Client: A tyrosine sits on a strand of my target, a DUF192 domain-containing protein from unclassified Spirochaetota, facing two helices of a 70-residue minibinder.

Target: MNFKCICTLLFLGLAFAPSISGNRFCLIQIINKNGTSAPLYAEVAETEEARRRGLMHRKEMPFNRGMLFVFEFEQRLNFWMKDTYLPLSIAFIDKDGVITEICDMRPLDTSVIRSKMPARYALEVSRGWFAKNNITQGSRIPFHGCVGK

Starting binder: DEAFDRLLKLSHDFWEKIPGNEKAQEKLEELFEEILEEIEENGGKDAEKFLKEFEEKGDEIVEEAEEENQ

A model of the two together, with the target as the first chain:
Amino acid sequence: MNFKCICTLLFLGLAFAPSISGNRFCLIQIINKNGTSAPLYAEVAETEEARRRGLMHRKEMPFNRGMLFVFEFEQRLNFWMKDTYLPLSIAFIDKDGVITEICDMRPLDTSVIRSKMPARYALEVSRGWFAKNNITQGSRIPFHGCVGK
Amino acid sequence: DEAFDRLLKLSHDFWEKIPGNEKAQEKLEELFEEILEEIEENGGKDAEKFLKEFEEKGDEIVEEAEEENQ
């Protein structure tokens, strides 16, 4: 059970609303091949249960938000859009933080998308986000303290 | 969600000033999370105050990074 950090610990009786998902969030920067970057505030799915749930049943997601799926080791990944209403794109990312493949995904499509190369991470964003930010295959994510280990 | 978009843009502007400086980038990421939590815990009330705090502390992070390169 994961909750957002309590903002103020010094006052008795303060009530804080926990995050509904229980997942933590990270600010990430995605670096284009031309050296420019784009920020994204990503929900982190790093347990098997969180990864299986993904963005299922979500009715909306702000354009500069997304979900970063973290796996324990590189492997060929399988993704689908079962019970997922948001129009999304997915990037498969190797252990070095390099995007190897980007695919658009159709809402509710139960066809399986399997990564062409082993990936340690996957990043789901709103459809069109990668294109708007000029993010392509070869773009890099420098994972620091929030995600990097 | 105007405060979030503004905070995100500010964080990006600072990040662009500290390329390759992982220590400064980590400090910026931590500051972003702290400020966002304050904005959200206050229901968006006083967002301008927290955005100004982010700007001031972000400037300090960039200045420290630039002095290290001098």

Consultant: That is target Y41, in a site made of strands and loops. All structures here are modeled, so every effect on binding is a prediction, not a measurement.

Client: The first step makes the binder replacements F4M, H12F and Q25N. F4 rests against target Y41 and R65, H12 against target S37 and P39, and Q25 hydrogen-bonds to target H144.

Consultant: The set is predicted to be very harmful. No reliable bound arrangement emerges, perhaps because three contact points change at once.

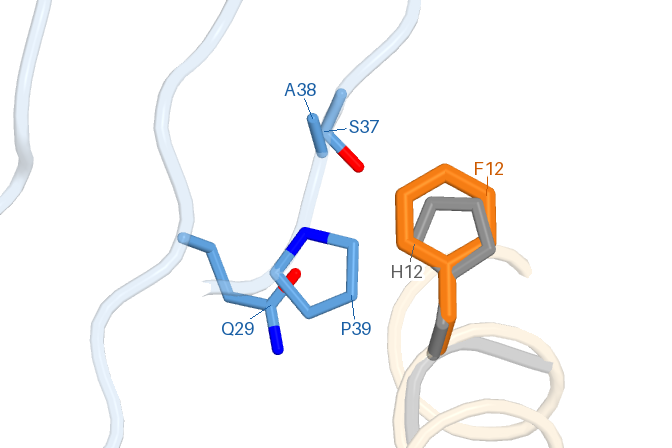
H12F overlaid on the earlier pose near target S37 and P39, with the old side chain gray, the new orange and target residues blue. Here and below, any dashes link polar atoms that lie close in one sampled model; the text goes by what most predictions agree on, which may be fewer bonds.

Client: What about W15H and L36V? W15 lies against target Q29, I31 and S37, and L36 against target Y41.

Consultant: These are predicted to be harmful, and the binder's placement becomes uncertain. Both side chains shrink, probably covering less of the target.

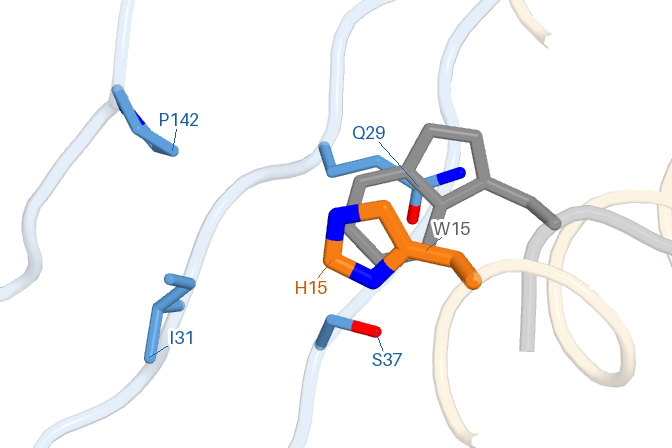
W15H near target Q29, I31 and S37.

Client: And D5N, where the aspartate only grazes target N64?

Consultant: It is predicted to be harmless, without a gain, so it is not kept. Asparagine grazes N64 too, suggesting the charge matters little, though binder W15 leaves target S37.

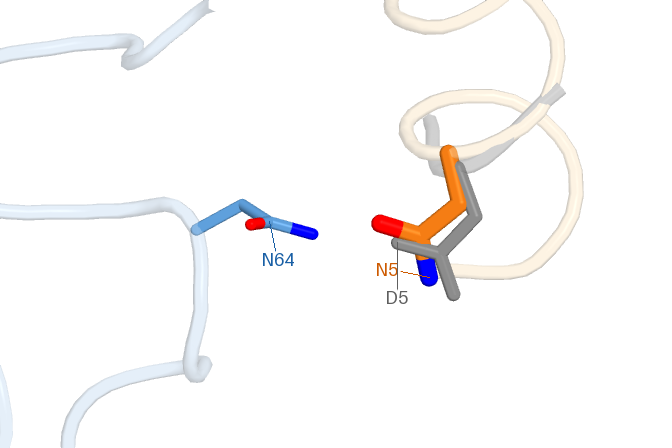
D5N beside target N64.

Client: Next are H12Y and E29Y. H12 touches target S37 and P39, and binder E29 hydrogen-bonds to target H144.

Consultant: The pair is predicted to be severely harmful. No dependable pose remains; either bulky ring might crowd the interface.

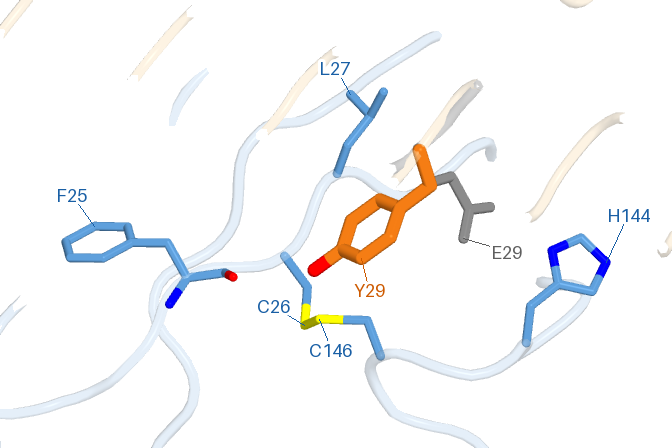
E29Y overlaid on the earlier pose near target L27 and H144.

Client: How do E33D and E40F fare? E33 leans on and hydrogen-bonds to target Y41, while E40 forms a salt bridge with target R65.

Consultant: Together they are predicted to be harmful. The shorter D33 keeps the hydrogen bond but loses the packing, and F40 finds no lasting partner. Glutamate's reach and charge may both count.

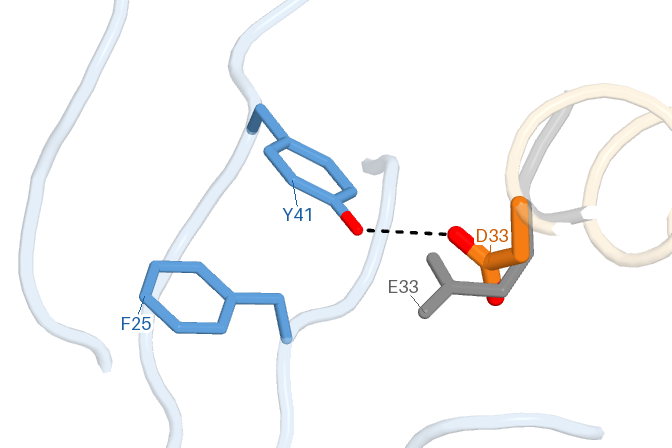
E33D near target F25 and Y41.

Client: Consider F4I, L8A and E26S. F4 meets target Y41 and R65, L8 meets target P39 and N64, and E26 meets target H144.

Consultant: This step is predicted to be strongly harmful, leaving no credible complex. Smaller side chains at 4 and 8 plausibly hollow out the first helix's nonpolar face.

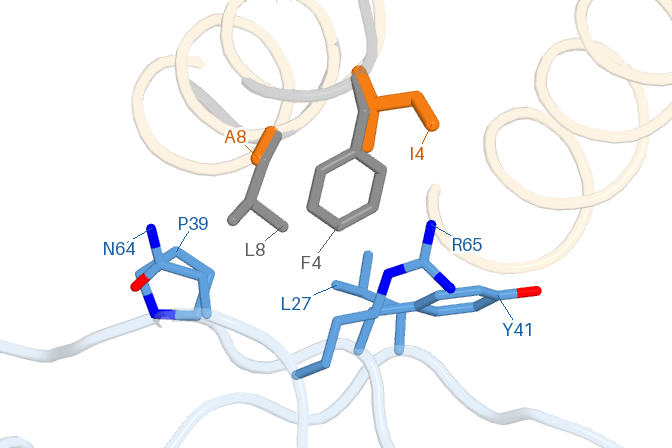
F4I and L8A overlaid on the earlier pose near target P39, Y41 and R65.

Client: What of S11A? The serine brushes target L27 and Q29.

Consultant: That is predicted to be harmless, and the running best stands. Alanine still brushes L27, while binder W15 trades target I31 and S37 for H144. The hydroxyl seems dispensable.

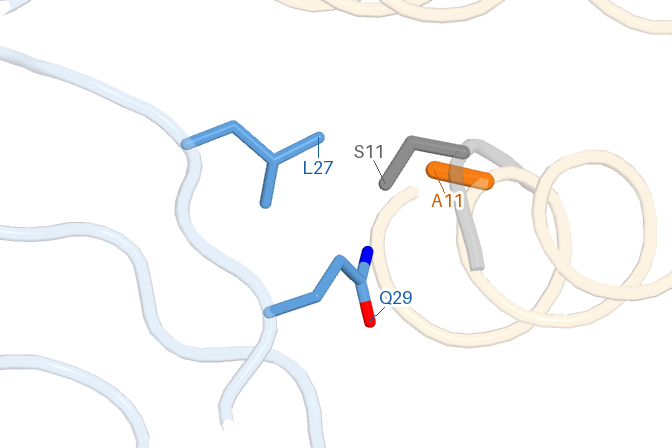
S11A near target L27 and Q29.

Client: Now F32Q, L36H and E40K. F32 presses on target L27 and Y41, L36 on Y41, and E40 pairs with target R65.

Consultant: They are predicted to be very harmful, with no convincing docking. Likely causes are polar groups replacing the nonpolar cover on Y41, and a positive charge facing arginine.

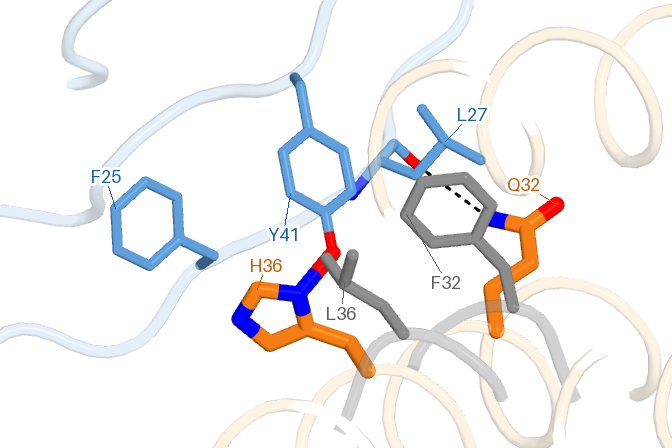
L36H and F32Q near target L27 and Y41.

Client: And D1E with H12S? D1 has no lasting contact, and H12 sits against target S37 and P39.

Consultant: The combination is predicted to be harmful. E1 gains target P62 and a salt bridge to target R65, but S12 keeps only P39. Losing histidine's reach may outweigh the gain.

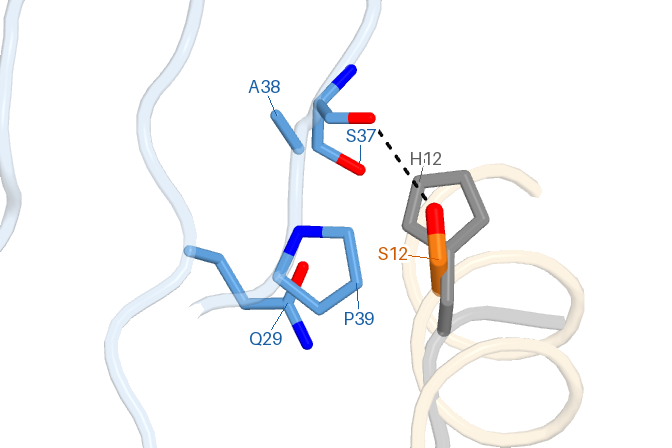
H12S near target S37 and P39.

Client: Take E29K, E33Y and E41A. Binder E29 hydrogen-bonds to target H144, E33 to target Y41, and binder E41 skims target C5.

Consultant: This trio is predicted to be highly harmful. The pose is unresolved, possibly because two hydrogen-bonding glutamates disappear together.

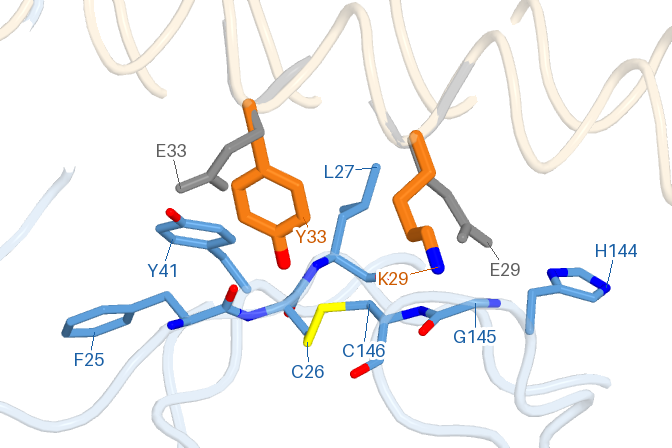
E33Y and E29K overlaid on the earlier pose near target Y41 and H144.

Client: What about S11I, H12W and E40D? S11 brushes target L27 and Q29, H12 contacts target S37 and P39, and E40 pairs with target R65.

Consultant: These are predicted to be very harmful, with no trustworthy placement. Added bulk at 11 and 12, or a shorter acid at 40, could be responsible.

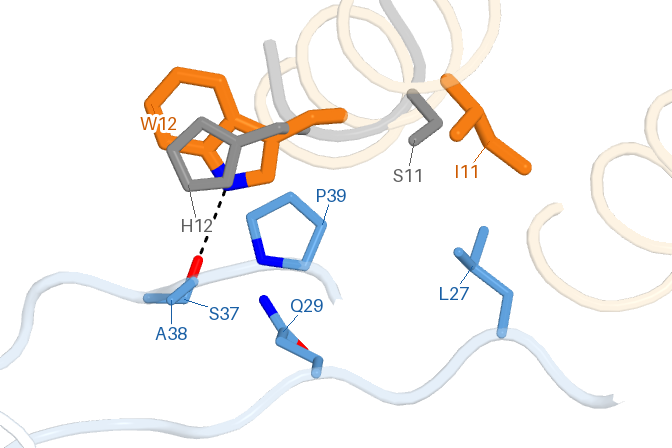
H12W and S11I near target L27, S37 and P39.

Client: Then E22D and E38R? E22 grazes target H144, and E38 has no stable partner there.

Consultant: The pair is predicted to be harmless, and neither is kept. Both positions stay peripheral, which probably explains it, although binder W15 slips off target S37.

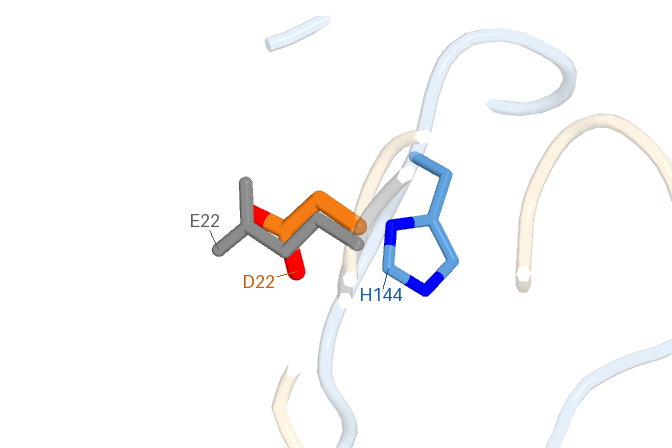
E22D beside target H144.

Client: How about E16L? The glutamate hydrogen-bonds to target S37.

Consultant: It is predicted to be helpful and enters the running best. Leucine only skims S37, but binder F4 now packs against target N64, D5 hydrogen-bonds to it, and E26 leaves target H144. The binder may settle better without the old hydrogen bond.

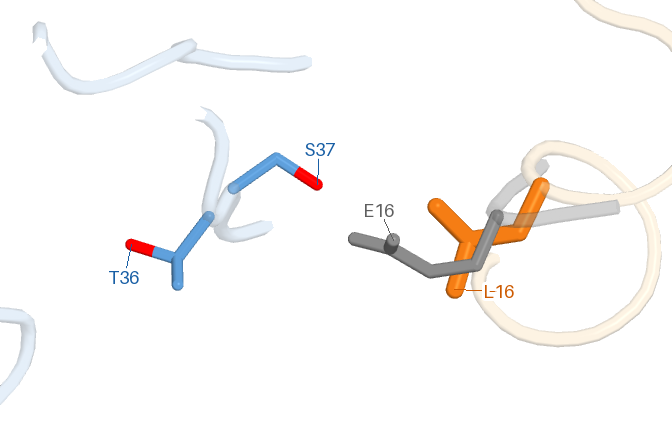
E16L near target T36 and S37.

Client: And F4K? The ring now touches target Y41, N64 and R65.

Consultant: Alone, this replacement is predicted to be severely harmful. No reliable pose survives. Lysine presumably cannot supply the ring's packing, and it brings positive charge close to R65.

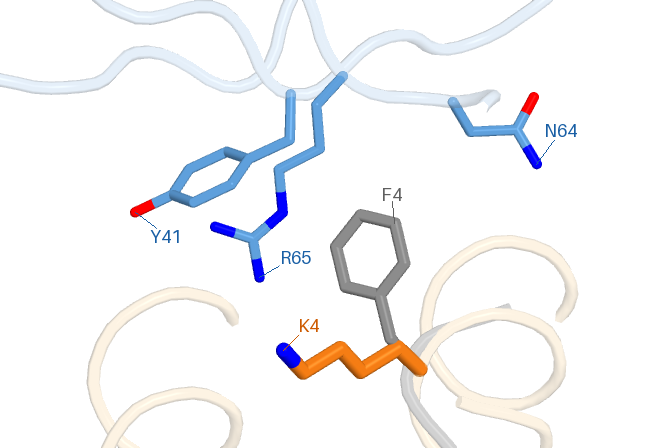
F4K overlaid on the earlier pose near target Y41, N64 and R65.

Client: What of D5N with Q25N? D5 hydrogen-bonds to target N64, while Q25 now just brushes target H144.

Consultant: Together they are predicted to be helpful, and both carry forward. N5 keeps its bond, N25 has no steady partner, and binder E29 gains a hydrogen bond to target L27's backbone. That bond may explain the gain. D5N alone made no difference earlier, but on a different background.

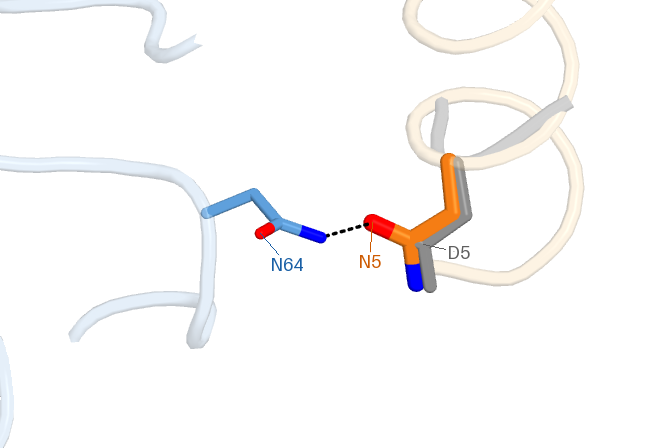
D5N beside target N64.

Client: Next is E38K, at a position with no lasting target contact.

Consultant: It is predicted to be harmless and is not adopted. Lysine also stays clear of the target, so its charge probably matters little.

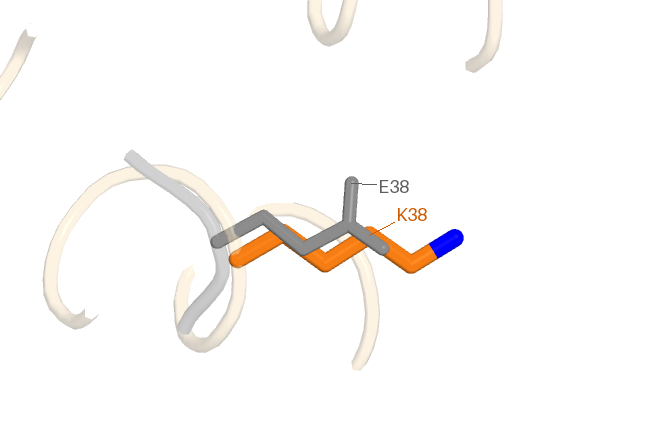
E38K, with no target residue close enough to draw.

Client: And R6I with W15M? R6 makes no steady contact, and W15 lies against target Q29, I31 and S37.

Consultant: This step is predicted to be harmful. I6 stays off the target, while M15 packs against target L27 and Q29. The contacts don't reveal which replacement costs more.

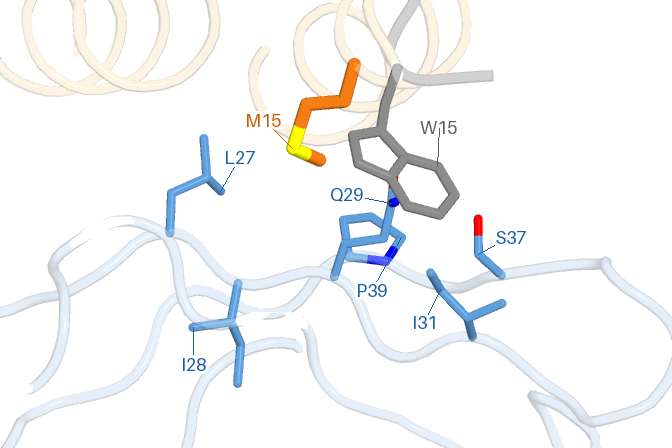
W15M near target L27, Q29 and I31.

Client: How about F14V, W15M and E29Q? F14 has no stable target contact, W15 touches target Q29, I31 and S37, and binder E29 leans on target L27 and bonds to its backbone.

Consultant: The set is predicted to be helpful and joins the running best. V14 stays off the target, and M15 again meets target L27 and Q29. Binder Q29 hydrogen-bonds to target F25's backbone and touches C26, while binder N25 and L28 gain target H144 and L27, respectively. The second helix may fit more closely. W15M appears in both a loss and a gain, so its partners seem to matter.

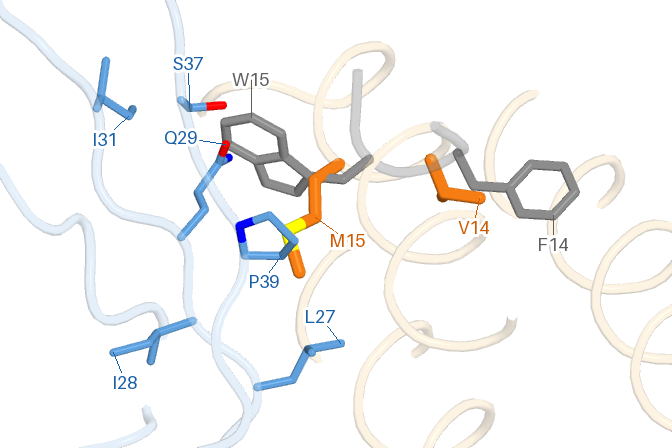
W15M and F14V near target L27, Q29 and I31.

Client: What about S11Y, H12N and M15F? S11 grazes target L27, H12 hydrogen-bonds to target S37 and rests on P39, and M15 touches target L27 and Q29.

Consultant: They are predicted to be very harmful. Y11 packs against target L27, Q29 and P39, and N12 adds a hydrogen bond to target Q29. However, F15 loses L27, as does binder L28, and binder E22 and N25 leave target H144. The new rings may lever the second helix away.

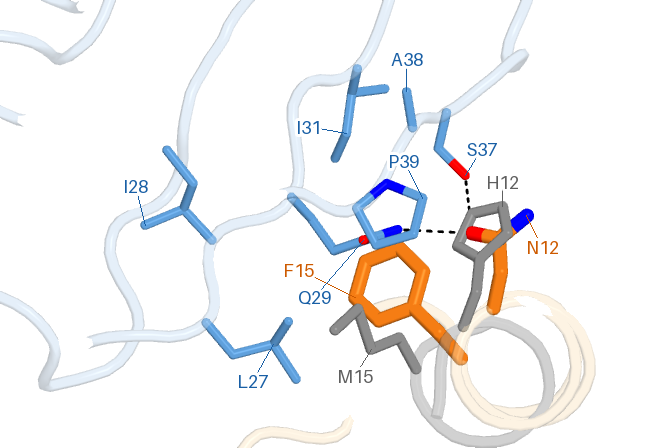
H12N and M15F near target L27, Q29 and S37.

Client: Which design is best overall?

Consultant: The one carrying D5N, F14V, W15M, E16L, Q25N and E29Q. It is predicted to be far better than the start, with a confidently modeled interface.

Final binder: DEAFNRLLKLSHDVMLKIPGNEKANEKLQELFEEILEEIEENGGKDAEKFLKEFEEKGDEIVEEAEEENQ

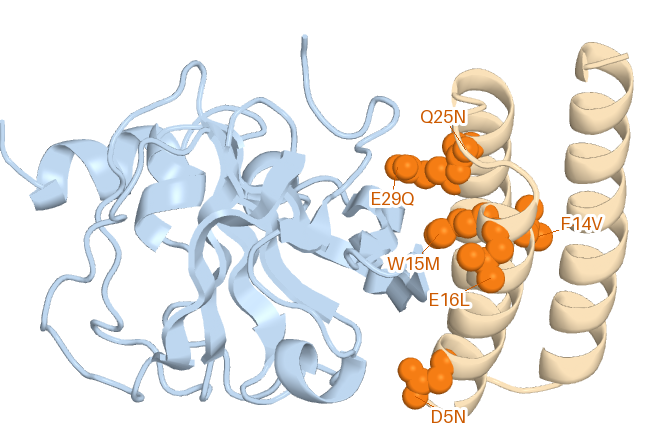
The final complex, with the target pale blue, the binder pale orange and changed side chains as orange spheres.

Client: So what does this target want?

Consultant: The predictions favor nonpolar cover over target L27, P39 and Y41, from binder F4, L8, M15, L28, F32 and L36. Around it, they favor glutamates at 33 and 40 for target Y41 and R65, histidine at 12 for target S37, and amides at 5 and 29 for target N64 and the strand backbone. Leucine beats glutamate at 16, while 38 accepts either charge.

They disfavor lysine at 4, and sets that shrink or polarize the nonpolar face, replace H12 or E40, or add bulk at 11. Only F4K isolates a loss, so the other warnings are less certain.